# Mutations in a minibinder against a Nitrososphaerota protein kinase

The target was a non-specific serine/threonine protein kinase from Nitrososphaerota, or possibly one domain of it.

Target sequence: MAKQNQKKVAVKIRRTDSQRDGMINEAKLLELANKAKAGPKVIKSSKNFLVMEYLDGEKIFDWIKQLKGKGASTKLKKTVKKVLEDCYNLDQLGLDHGELSSITKHVIVGKKATLIDFESSSTNRRVSNVTATCQAIFIGSGISKMVKKIYKIPPKPQMIKALRAYKNEQTRQSFDDVLKILRL

Starting binder sequence: MSESIKKLTKFLEERKGKPFDKILALIEELIKSFEKDGIKVELLEVEDDDDDDEDYVPLVVTLSPKEKQ

A model of the two together, with the target as the first chain:
């Protein structure tokens, strides 16, 4: 009976010998991402600790590896679309995640998909969140092999053309064109 | 709670070396911060992720609201 009211949170506690600015900079970047409805929700923070939403799920690499049977294509498309929508919102906000070319460790999939690890994010770089994520999921050598087994994706030249157009315009329409090409 | 803190101290000492007294003080500050909000800390667990070379200690903390009278 008592355990029905328990909740989990995730916490990062700064090492005392670290030369970084502590958790303040990472907390501010995650709070900015939260304005775009991306990342785990910040609950509280200090110089020495960051408390945020616990994400009950699996890293996207492991989650895709376990996708089998009927509905795998539908589940994959829904998950990837959610990640790309978050990436679009981050692009519009001007916040570059910075590590999406190596996406296997940077998405947790549970009830929904959530981008994590904003410690390398920056407002001082050109945003490329949608482009980097699409390259990692559909073009690169990692997750893309598993994705191709689950549903048909378009040839690389078509994807690259749509992504180049998006990179030049960064409008909702050019983003929707990327989604259409990827059949999302 | 005291026994859970002793296990956490030993775990951190084996992995990070030093200075563990300051880390424990920060954990106590975290617990007190929740208690001020009417929230009880039930359990603290170190999230052992071998893949990361991190500048922080990752925890999963189990919380419950204080009982109402």
């Amino acid at each position: 009976m008592a355990k029905q009211n328990q909740k989990k949170v995730a916490v990062k506690i700064r090492r005392t010998d670290s030369q970084r600015d502590g958790m303040i900079n990472e907390a501010k970047l995650l709070e900015l991402a939260n304005k775009a409805k991306a990342g785990p929700k910040v609950i509280k923070s200090s110089k020495n600790f960051l408390v945020m939403e616990y994400l009950d799920g699996e890293k996207i690499f492991d989650w895709i590896k376990q996708l089998k049977g009927k509905g795998a294509s539908t589940k994959l498309k829904k998950t990837v679309k959610k990640v790309l929508e978050d990436c679009y919102n981050l692009d519009q906000l001007g916040l570059d995640h910075g590590e999406l070319s190596s996406i296997t460790k940077h998405v947790i999939v549970g009830k929904k998909a959530t981008l994590i690890d904003f410690e390398s994010s920056s407002t001082n770089r050109r945003v490329s969140n949608v482009t980097a994520t699409c390259q990692a999921i559909f073009i690169g050598s990692g997750i893309s092999k598993m994705v191709k087994k689950i549903y048909k994706i378009p040839p690389k030249p078509q994807m690259i053309k749509a992504l180049r157009a998006y990179k030049n315009e960064q409008t909702r329409q050019s983003f929707d064109d990327v989604l259409k090409i990827l059949r999302l | 709670m005291s026994e859970s803190i002793k296990k956490l101290t030993k775990f951190l000492e084996e992995r990070k070396g030093k200075p563990f007294d300051k880390i424990l003080a920060l954990i106590e500050e975290l617990i007190k911060s929740f208690e001020k909000d009417g929230i009880k800390v039930e359990l603290l667990e170190v999230e052992d992720d071998d893949d990361d070379d991190e500048d922080y200690v990752p925890l999963v903390v189990t919380l419950s609201p204080k009982e109402k009278q």

All structures and binding outcomes described here came from computation, and none was measured experimentally.

## Round 1: Asp51Trp and Leu63Asn

Mutating the starting binder with Asp51Trp and Leu63Asn was predicted to weaken binding greatly. Loop residue Asp51 had no stable partner, whereas Leu63, in the binder's second strand, had formed a backbone hydrogen bond with target Lys7 and rested against target Val9. The variant could not be placed reliably and was discarded. Losing a hydrophobic contact was a plausible cause, but the mutations were not separated.

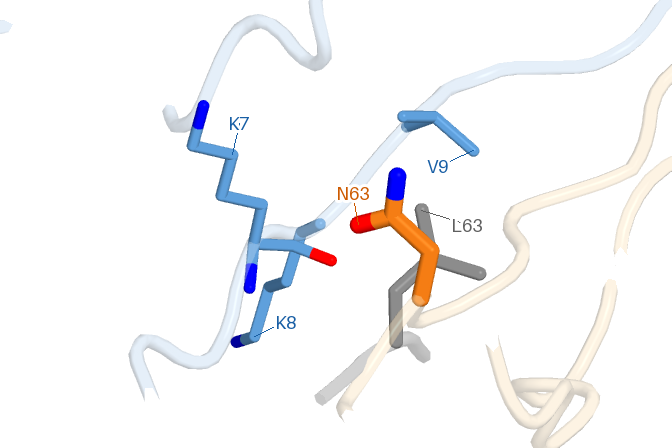
Leu63Asn, with the old side chain in gray, the new one in orange, and target Lys7, Lys8 and Val9 in blue. The close-ups each come from a single predicted structure, whose polar contacts are dashed; a bond that most other predictions lack is treated as absent in the text.

## Round 2: Val61Tyr

With Val61Tyr, predicted affinity decreased sharply, and the starting design remained the baseline. Binder Val61, also in the second strand, had paired its backbone with target Val9 and packed against target Val11. No dependable binding mode emerged with tyrosine, suggesting that its ring was too large for this site.

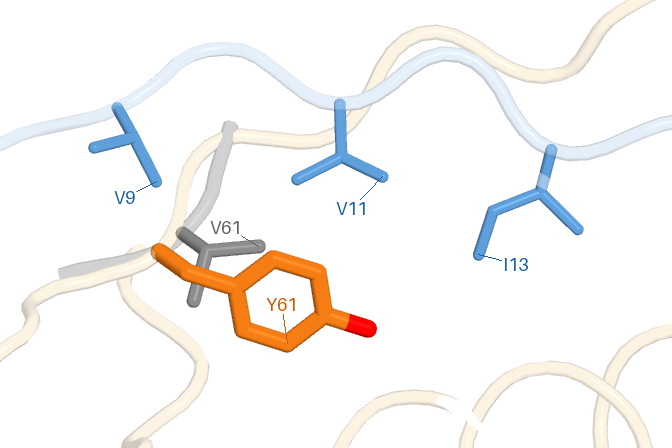
Val61Tyr with target Val9, Val11 and Ile13.

## Round 3: Leu26Phe

The Leu26Phe variant was predicted to bind better and became the baseline. Leu26, in the binder's second helix, had contacted target Ile13 and Asn48. Phenylalanine kept both and also reached target Arg14, so its broader ring probably covered this patch more fully. Hydrogen bonds also appeared between binder Glu29 and target Ser46, and between the binder's Pro19 backbone and target Thr16.

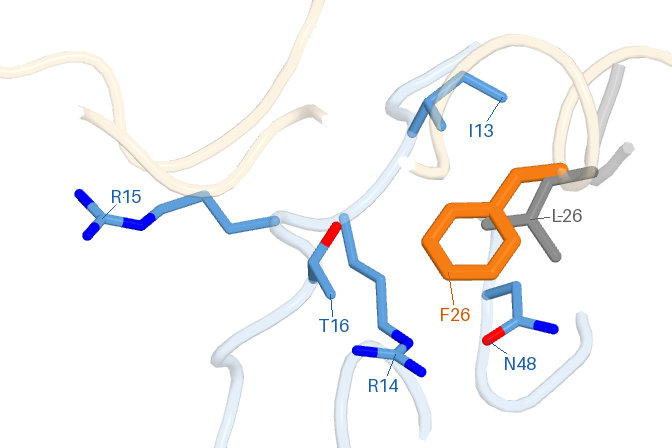
Leu26Phe with target Ile13, Arg14, Arg15, Thr16 and Asn48.

## Round 4: Phe26Ser and Tyr56Asp

Together, Phe26Ser and Tyr56Asp left predicted affinity about the same and were not retained. Serine exchanged the ring's packing for a hydrogen bond to the backbone of target Arg14. In the binder's acidic loop, Asp56 kept the tyrosine's contact with target Lys12 and added salt bridges to target Arg14 and Arg20, but lay near the negatively charged target Glu119. Gains and losses may have cancelled.

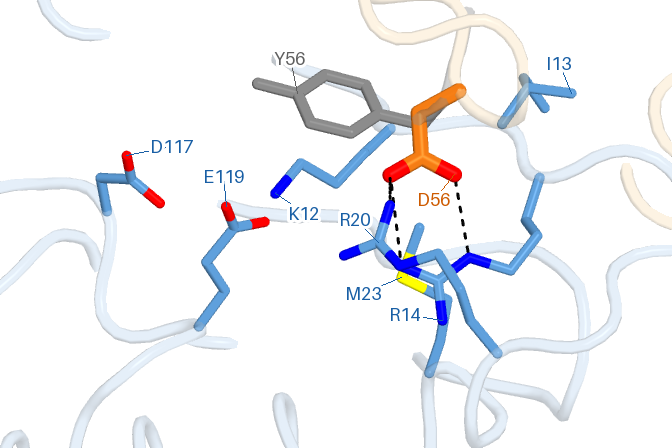
Tyr56Asp with target residues including Lys12, Arg14, Arg20 and Glu119.

## Round 5: Lys18Val and Glu54Pro

The combination of Lys18Val and Glu54Pro was predicted to strengthen binding, and both loop mutations joined Leu26Phe in the baseline. Lys18 had lacked a consistent contact, and valine only grazed target Arg15 and Asp17. Glu54 had made marginal contact with target Arg15, whereas Pro54 hydrogen-bonded to it through the binder's backbone.

The same arginine gained a salt bridge with binder Asp53 and packing from binder Ile23 and Val57, while target Thr16 lost contacts with binder Pro19 and Lys22. Proline restricts backbone motion and may have organized the acidic loop, although neither mutation could be credited alone.

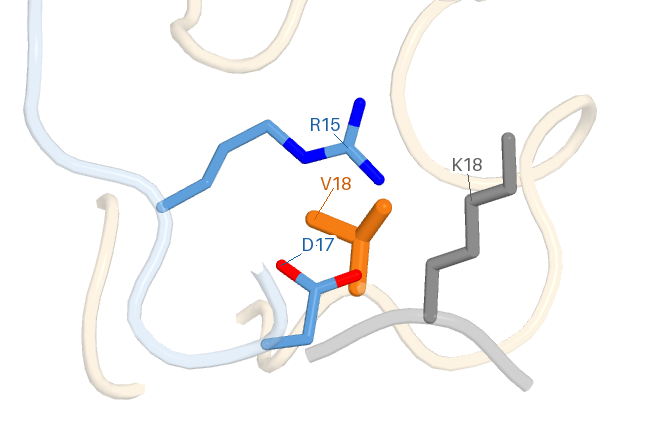
Lys18Val with target Arg15 and Asp17.

## Round 6: Asp53His and Val57Ile

Asp53His with Val57Ile was expected to make little difference, so the baseline stood. His53 replaced the salt bridge to target Arg15 with a backbone hydrogen bond, and binder Pro54 lost its bond to that residue. Ile57 behaved like valine, pairing with the backbone of target Ile13 and lying against target Arg15. The salt bridge therefore appeared dispensable in this context.

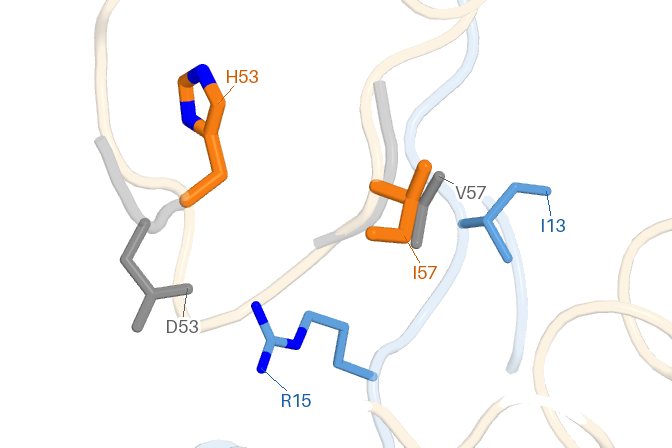
Val57Ile and Asp53His with target Ile13 and Arg15.

## Round 7: Thr9Ile

Predicted affinity decreased with Thr9Ile, which was dropped. Neither side chain at this position in the binder's first helix engaged the target consistently. Elsewhere, binder Asp53 lost its salt bridge to target Arg15 and approached target Glu119, while binder Asp55 and Tyr56 gained contacts. These indirect changes offered no clear explanation.

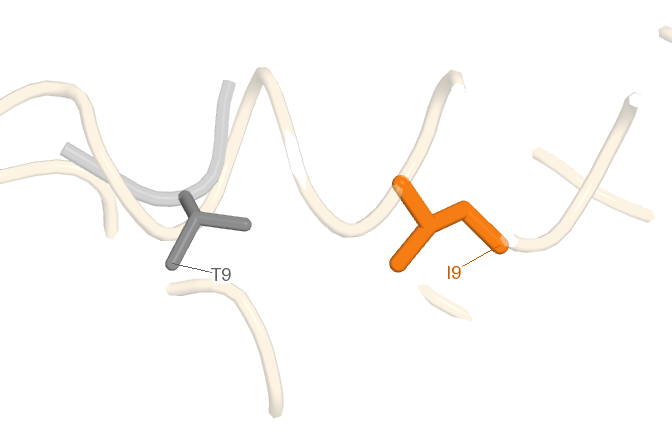
Thr9Ile, with the old binder laid onto the new pose and no target residue close enough to draw.

## Round 8: Met1His

Met1His was expected to hurt binding and was not kept. The binder's first residue had no lasting target contact before or after. Binder Asp51 gained a salt bridge to target Lys105, while binder Asp53 again lost its bridge and lay near target Glu119. Nothing at the mutated site accounted for the result.

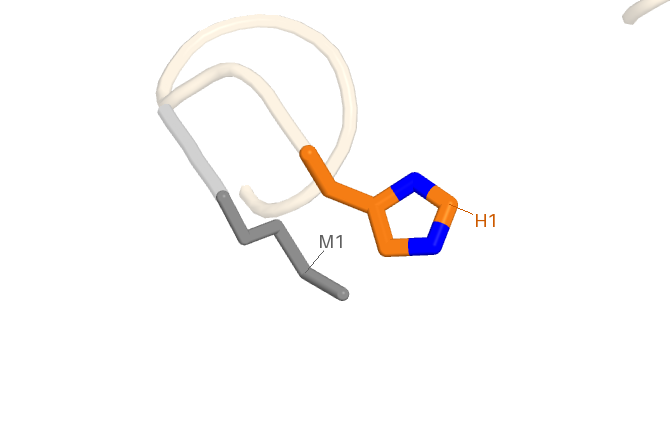
Met1His, with the old binder superimposed on the new pose and no target residue within drawing range.

## Round 9: Pro19Ala and Val61Ile

A variant carrying Pro19Ala and Val61Ile was predicted to bind worse and was set aside. Loop residue Pro19 had rested on target Asp17, whereas alanine only brushed target Thr16. Ile61 preserved the valine's contacts and added packing against target Val9. However, binder Ile23, Ser33 and Leu44 lost interactions with target Arg15, Lys44 and Lys8, respectively. Either extra bulk in the strand or a looser loop could have shifted the binder.

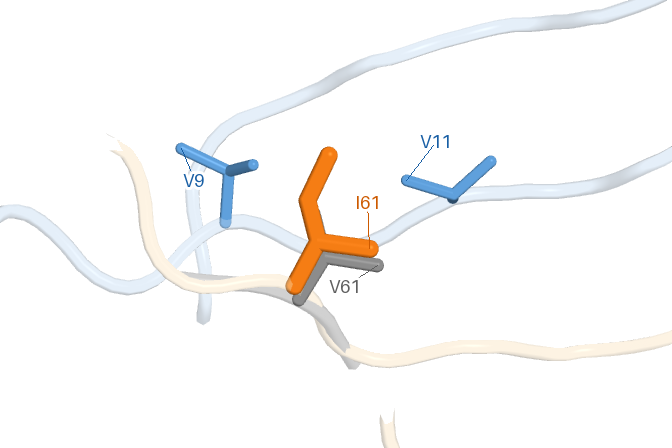
Val61Ile with target Val9 and Val11.

## Round 10: Met1His and Phe20Tyr

Pairing Met1His with Phe20Tyr was predicted to weaken binding, leaving the baseline unchanged. Neither the terminus nor position 20, in the binder's second helix, held a target contact in either design, so direct interactions did not explain the outcome. Because Met1His alone had already lowered predicted affinity, the decline could not be assigned to the tyrosine.

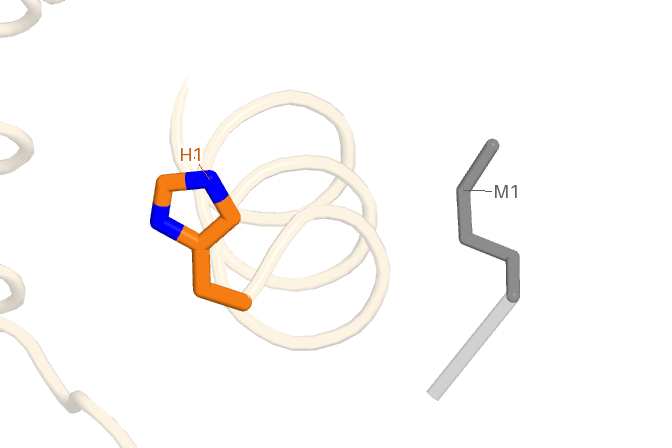
Met1His, with the old binder overlaid on the new pose and no target residue near enough to show.

## Round 11: Glu29Asp and Asp37Ser

Glu29Asp and Asp37Ser produced a large decrease in predicted affinity and were rejected. In the binder's second helix, Glu29 had hydrogen-bonded to target Ser46 and Asn48 and packed against target Phe49, while Asp37 had formed a salt bridge with target Lys44. The replacements made only glancing contact with Phe49 and Lys44, respectively. Shorter reach at position 29, loss of charge at position 37, or both were likely responsible.

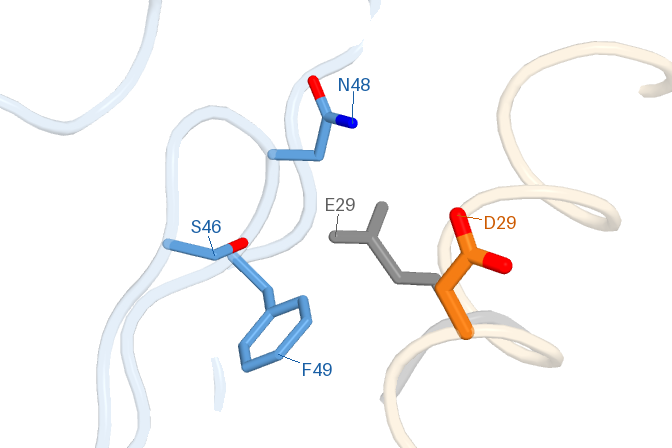
Glu29Asp with target Ser46, Asn48 and Phe49.

## Round 12: Phe34Trp and Val61Tyr

With Phe34Trp and Val61Tyr, the design was predicted to bind far worse and was not carried forward. Binder Phe34 had packed from the second helix against target Ile43, Lys44 and Val51, and binder Val61 against target Val11. No reliable complex was obtained after both were enlarged. Val61Tyr alone had done the same in round 2, so the tryptophan's effect remained unknown.

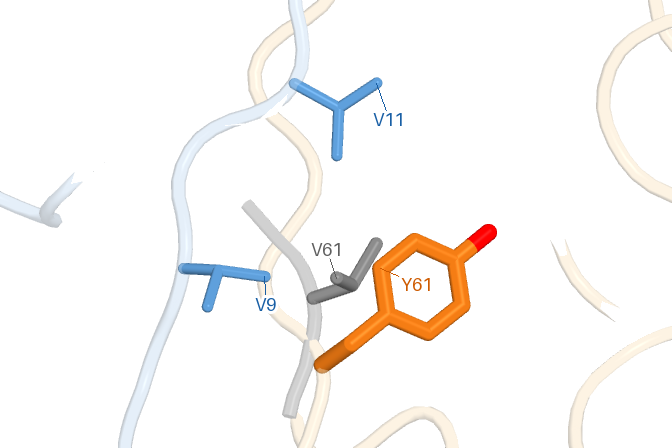
Val61Tyr with target Val9 and Val11.

## Round 13: Asp55Gln and Tyr56Met

Introducing Asp55Gln and Tyr56Met was expected to hurt binding severely, and the baseline was kept. Gln55 gave up the binder loop's salt bridge to target Arg20, instead hydrogen-bonding to target Gln19 and the backbone of target Arg15. Met56 retained contact with target Lys12 and added target Met23. Binder Asp53 also lost its salt bridge. The new neutral contacts may have been a poor substitute for charge pairing with this arginine-rich region.

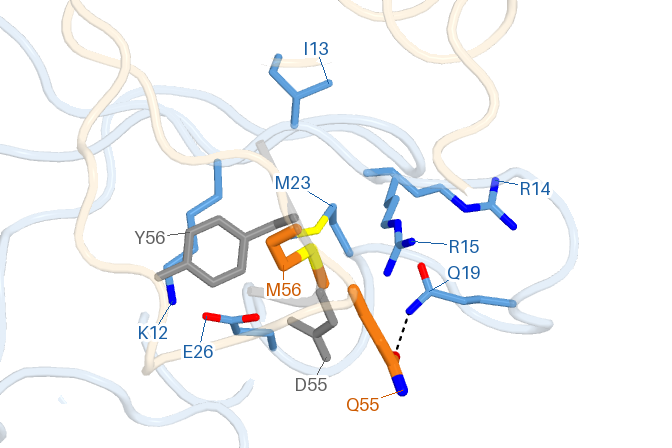
Tyr56Met and Asp55Gln with target residues including Lys12, Arg15, Gln19 and Met23.

## Round 14: Val61His

Predicted affinity decreased steeply with Val61His, which was discarded. Whereas valine had paired with target Val9 and packed against target Val11, the histidine variant had no trustworthy placement. Together with the tyrosine and isoleucine variants, this suggested that the site suited a compact hydrophobic side chain and left little spare room.

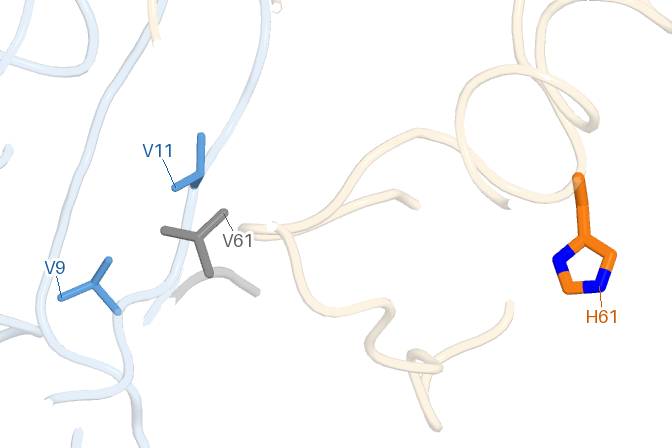
Val61His, laid onto the earlier design's pose, with target Val9 and Val11.

## Round 15: Lys16Phe and Phe26Asn

Lys16Phe plus Phe26Asn was predicted to weaken binding, and neither was adopted. Binder Lys16, in a loop, had only skimmed target Asp17, and phenylalanine there found no steady partner. Asn26 hydrogen-bonded to target Asn48 and the backbone of target Arg14, but lost the ring's packing on target Ile13, Arg14 and Thr16. That loss may have mattered, although Phe26Ser had been tolerated alongside Tyr56Asp, perhaps through compensating salt bridges.

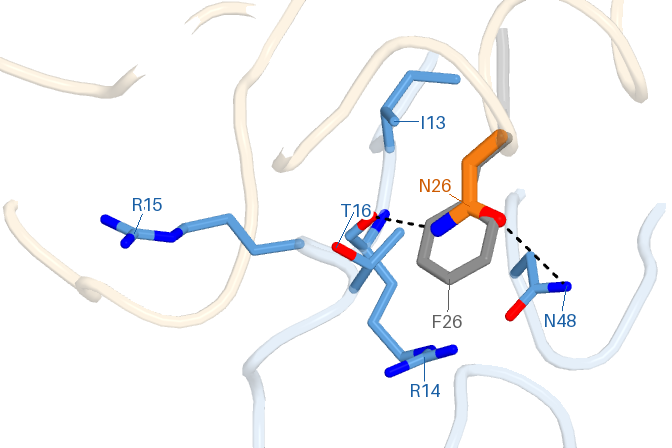
Phe26Asn with target Ile13, Arg14, Arg15, Thr16 and Asn48.

## Round 16: Ile23Leu

The Ile23Leu variant was predicted to bind worse and did not replace the baseline. Ile23, in the binder's second helix, had contacted target Ile13 and Arg15. Leucine stayed against the arginine and gained a backbone hydrogen bond with it, but lost Ile13, while binder Leu30 parted from target Val51. Isoleucine's branching apparently fitted this surface better.

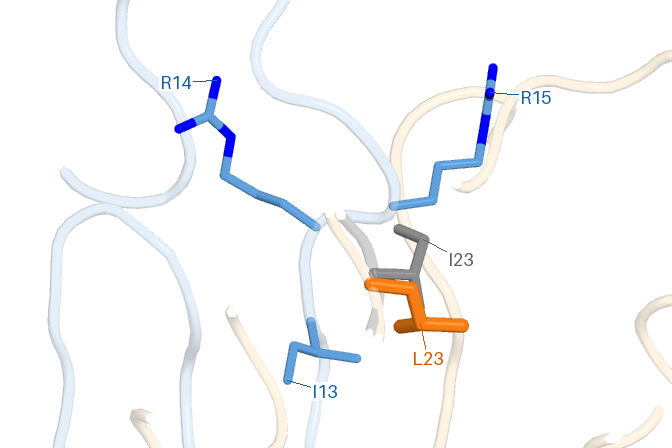
Ile23Leu with target Ile13, Arg14 and Arg15.

## Round 17: Thr62Asn

Thr62Asn left predicted affinity essentially unchanged and was not retained. Both residues packed from the binder's second strand against target Gln6, and asparagine added a hydrogen bond to it. Binder Asp53 lost its salt bridge to target Arg15, again indicating that this loss did not always accompany a decline.

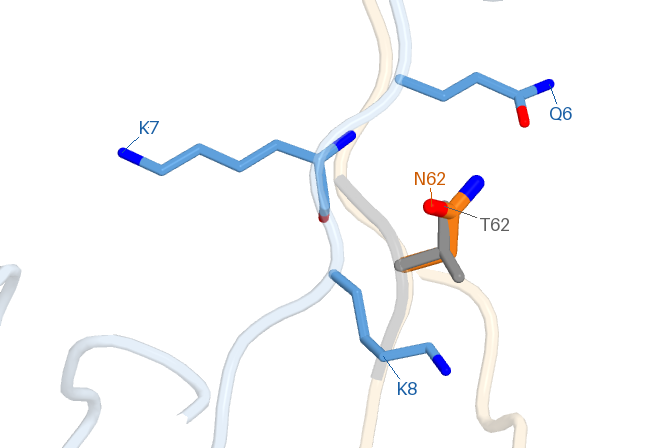
Thr62Asn with target Gln6, Lys7 and Lys8.

## Final design and target preferences

The best design arose in round 5 and carried Lys18Val, Leu26Phe and Glu54Pro. It was predicted to bind far better than the starting design, with a confidently modelled interface.

Final binder sequence: MSESIKKLTKFLEERKGVPFDKILAFIEELIKSFEKDGIKVELLEVEDDDDDDPDYVPLVVTLSPKEKQ

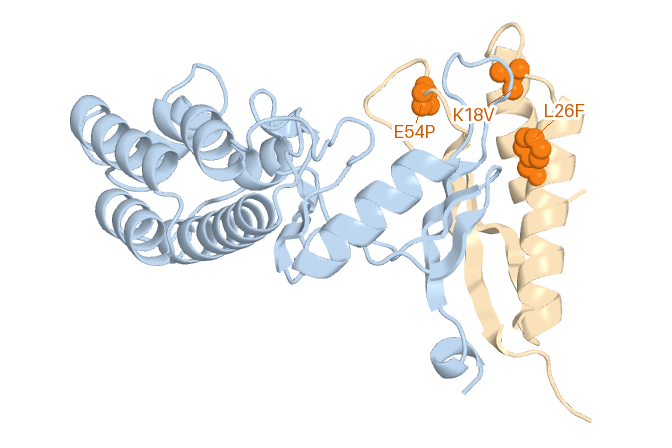
The final complex, with the target in pale blue, the binder in pale orange, and side chains that differ from the start as orange spheres.

The predictions favored a binder strand whose Val57, Leu59, Val61 and Leu63 paired backbone to backbone with target Ile13, Val11, Val9 and Lys7. Compact, hydrophobic valine was preferred at position 61, whereas position 62 accepted either threonine or asparagine.

Along the binder's second helix, they favored isoleucine at position 23 and phenylalanine at 26 against target Ile13, with binder Leu30 and Phe34 covering the hydrophobic surface around target Val51. Polar contacts came from a glutamate at 29 long enough to reach target Ser46 and Asn48, and an aspartate at 37 facing target Lys44. The favored acidic loop placed Pro54 by target Arg15 and Asp55 by target Arg20, although positions 29, 37, 54 and 55 were examined only in paired mutations.

The predictions argued against bulky rings at binder position 61 and leucine at 23. Less conclusively, they disfavored a polar residue at 63, a shorter side chain at 29, and neutral residues at 37 or 55. Extra hydrogen bonds did not reliably raise predicted affinity, and even positions away from the interface, such as binder Met1 and Thr9, could not be assumed free to vary.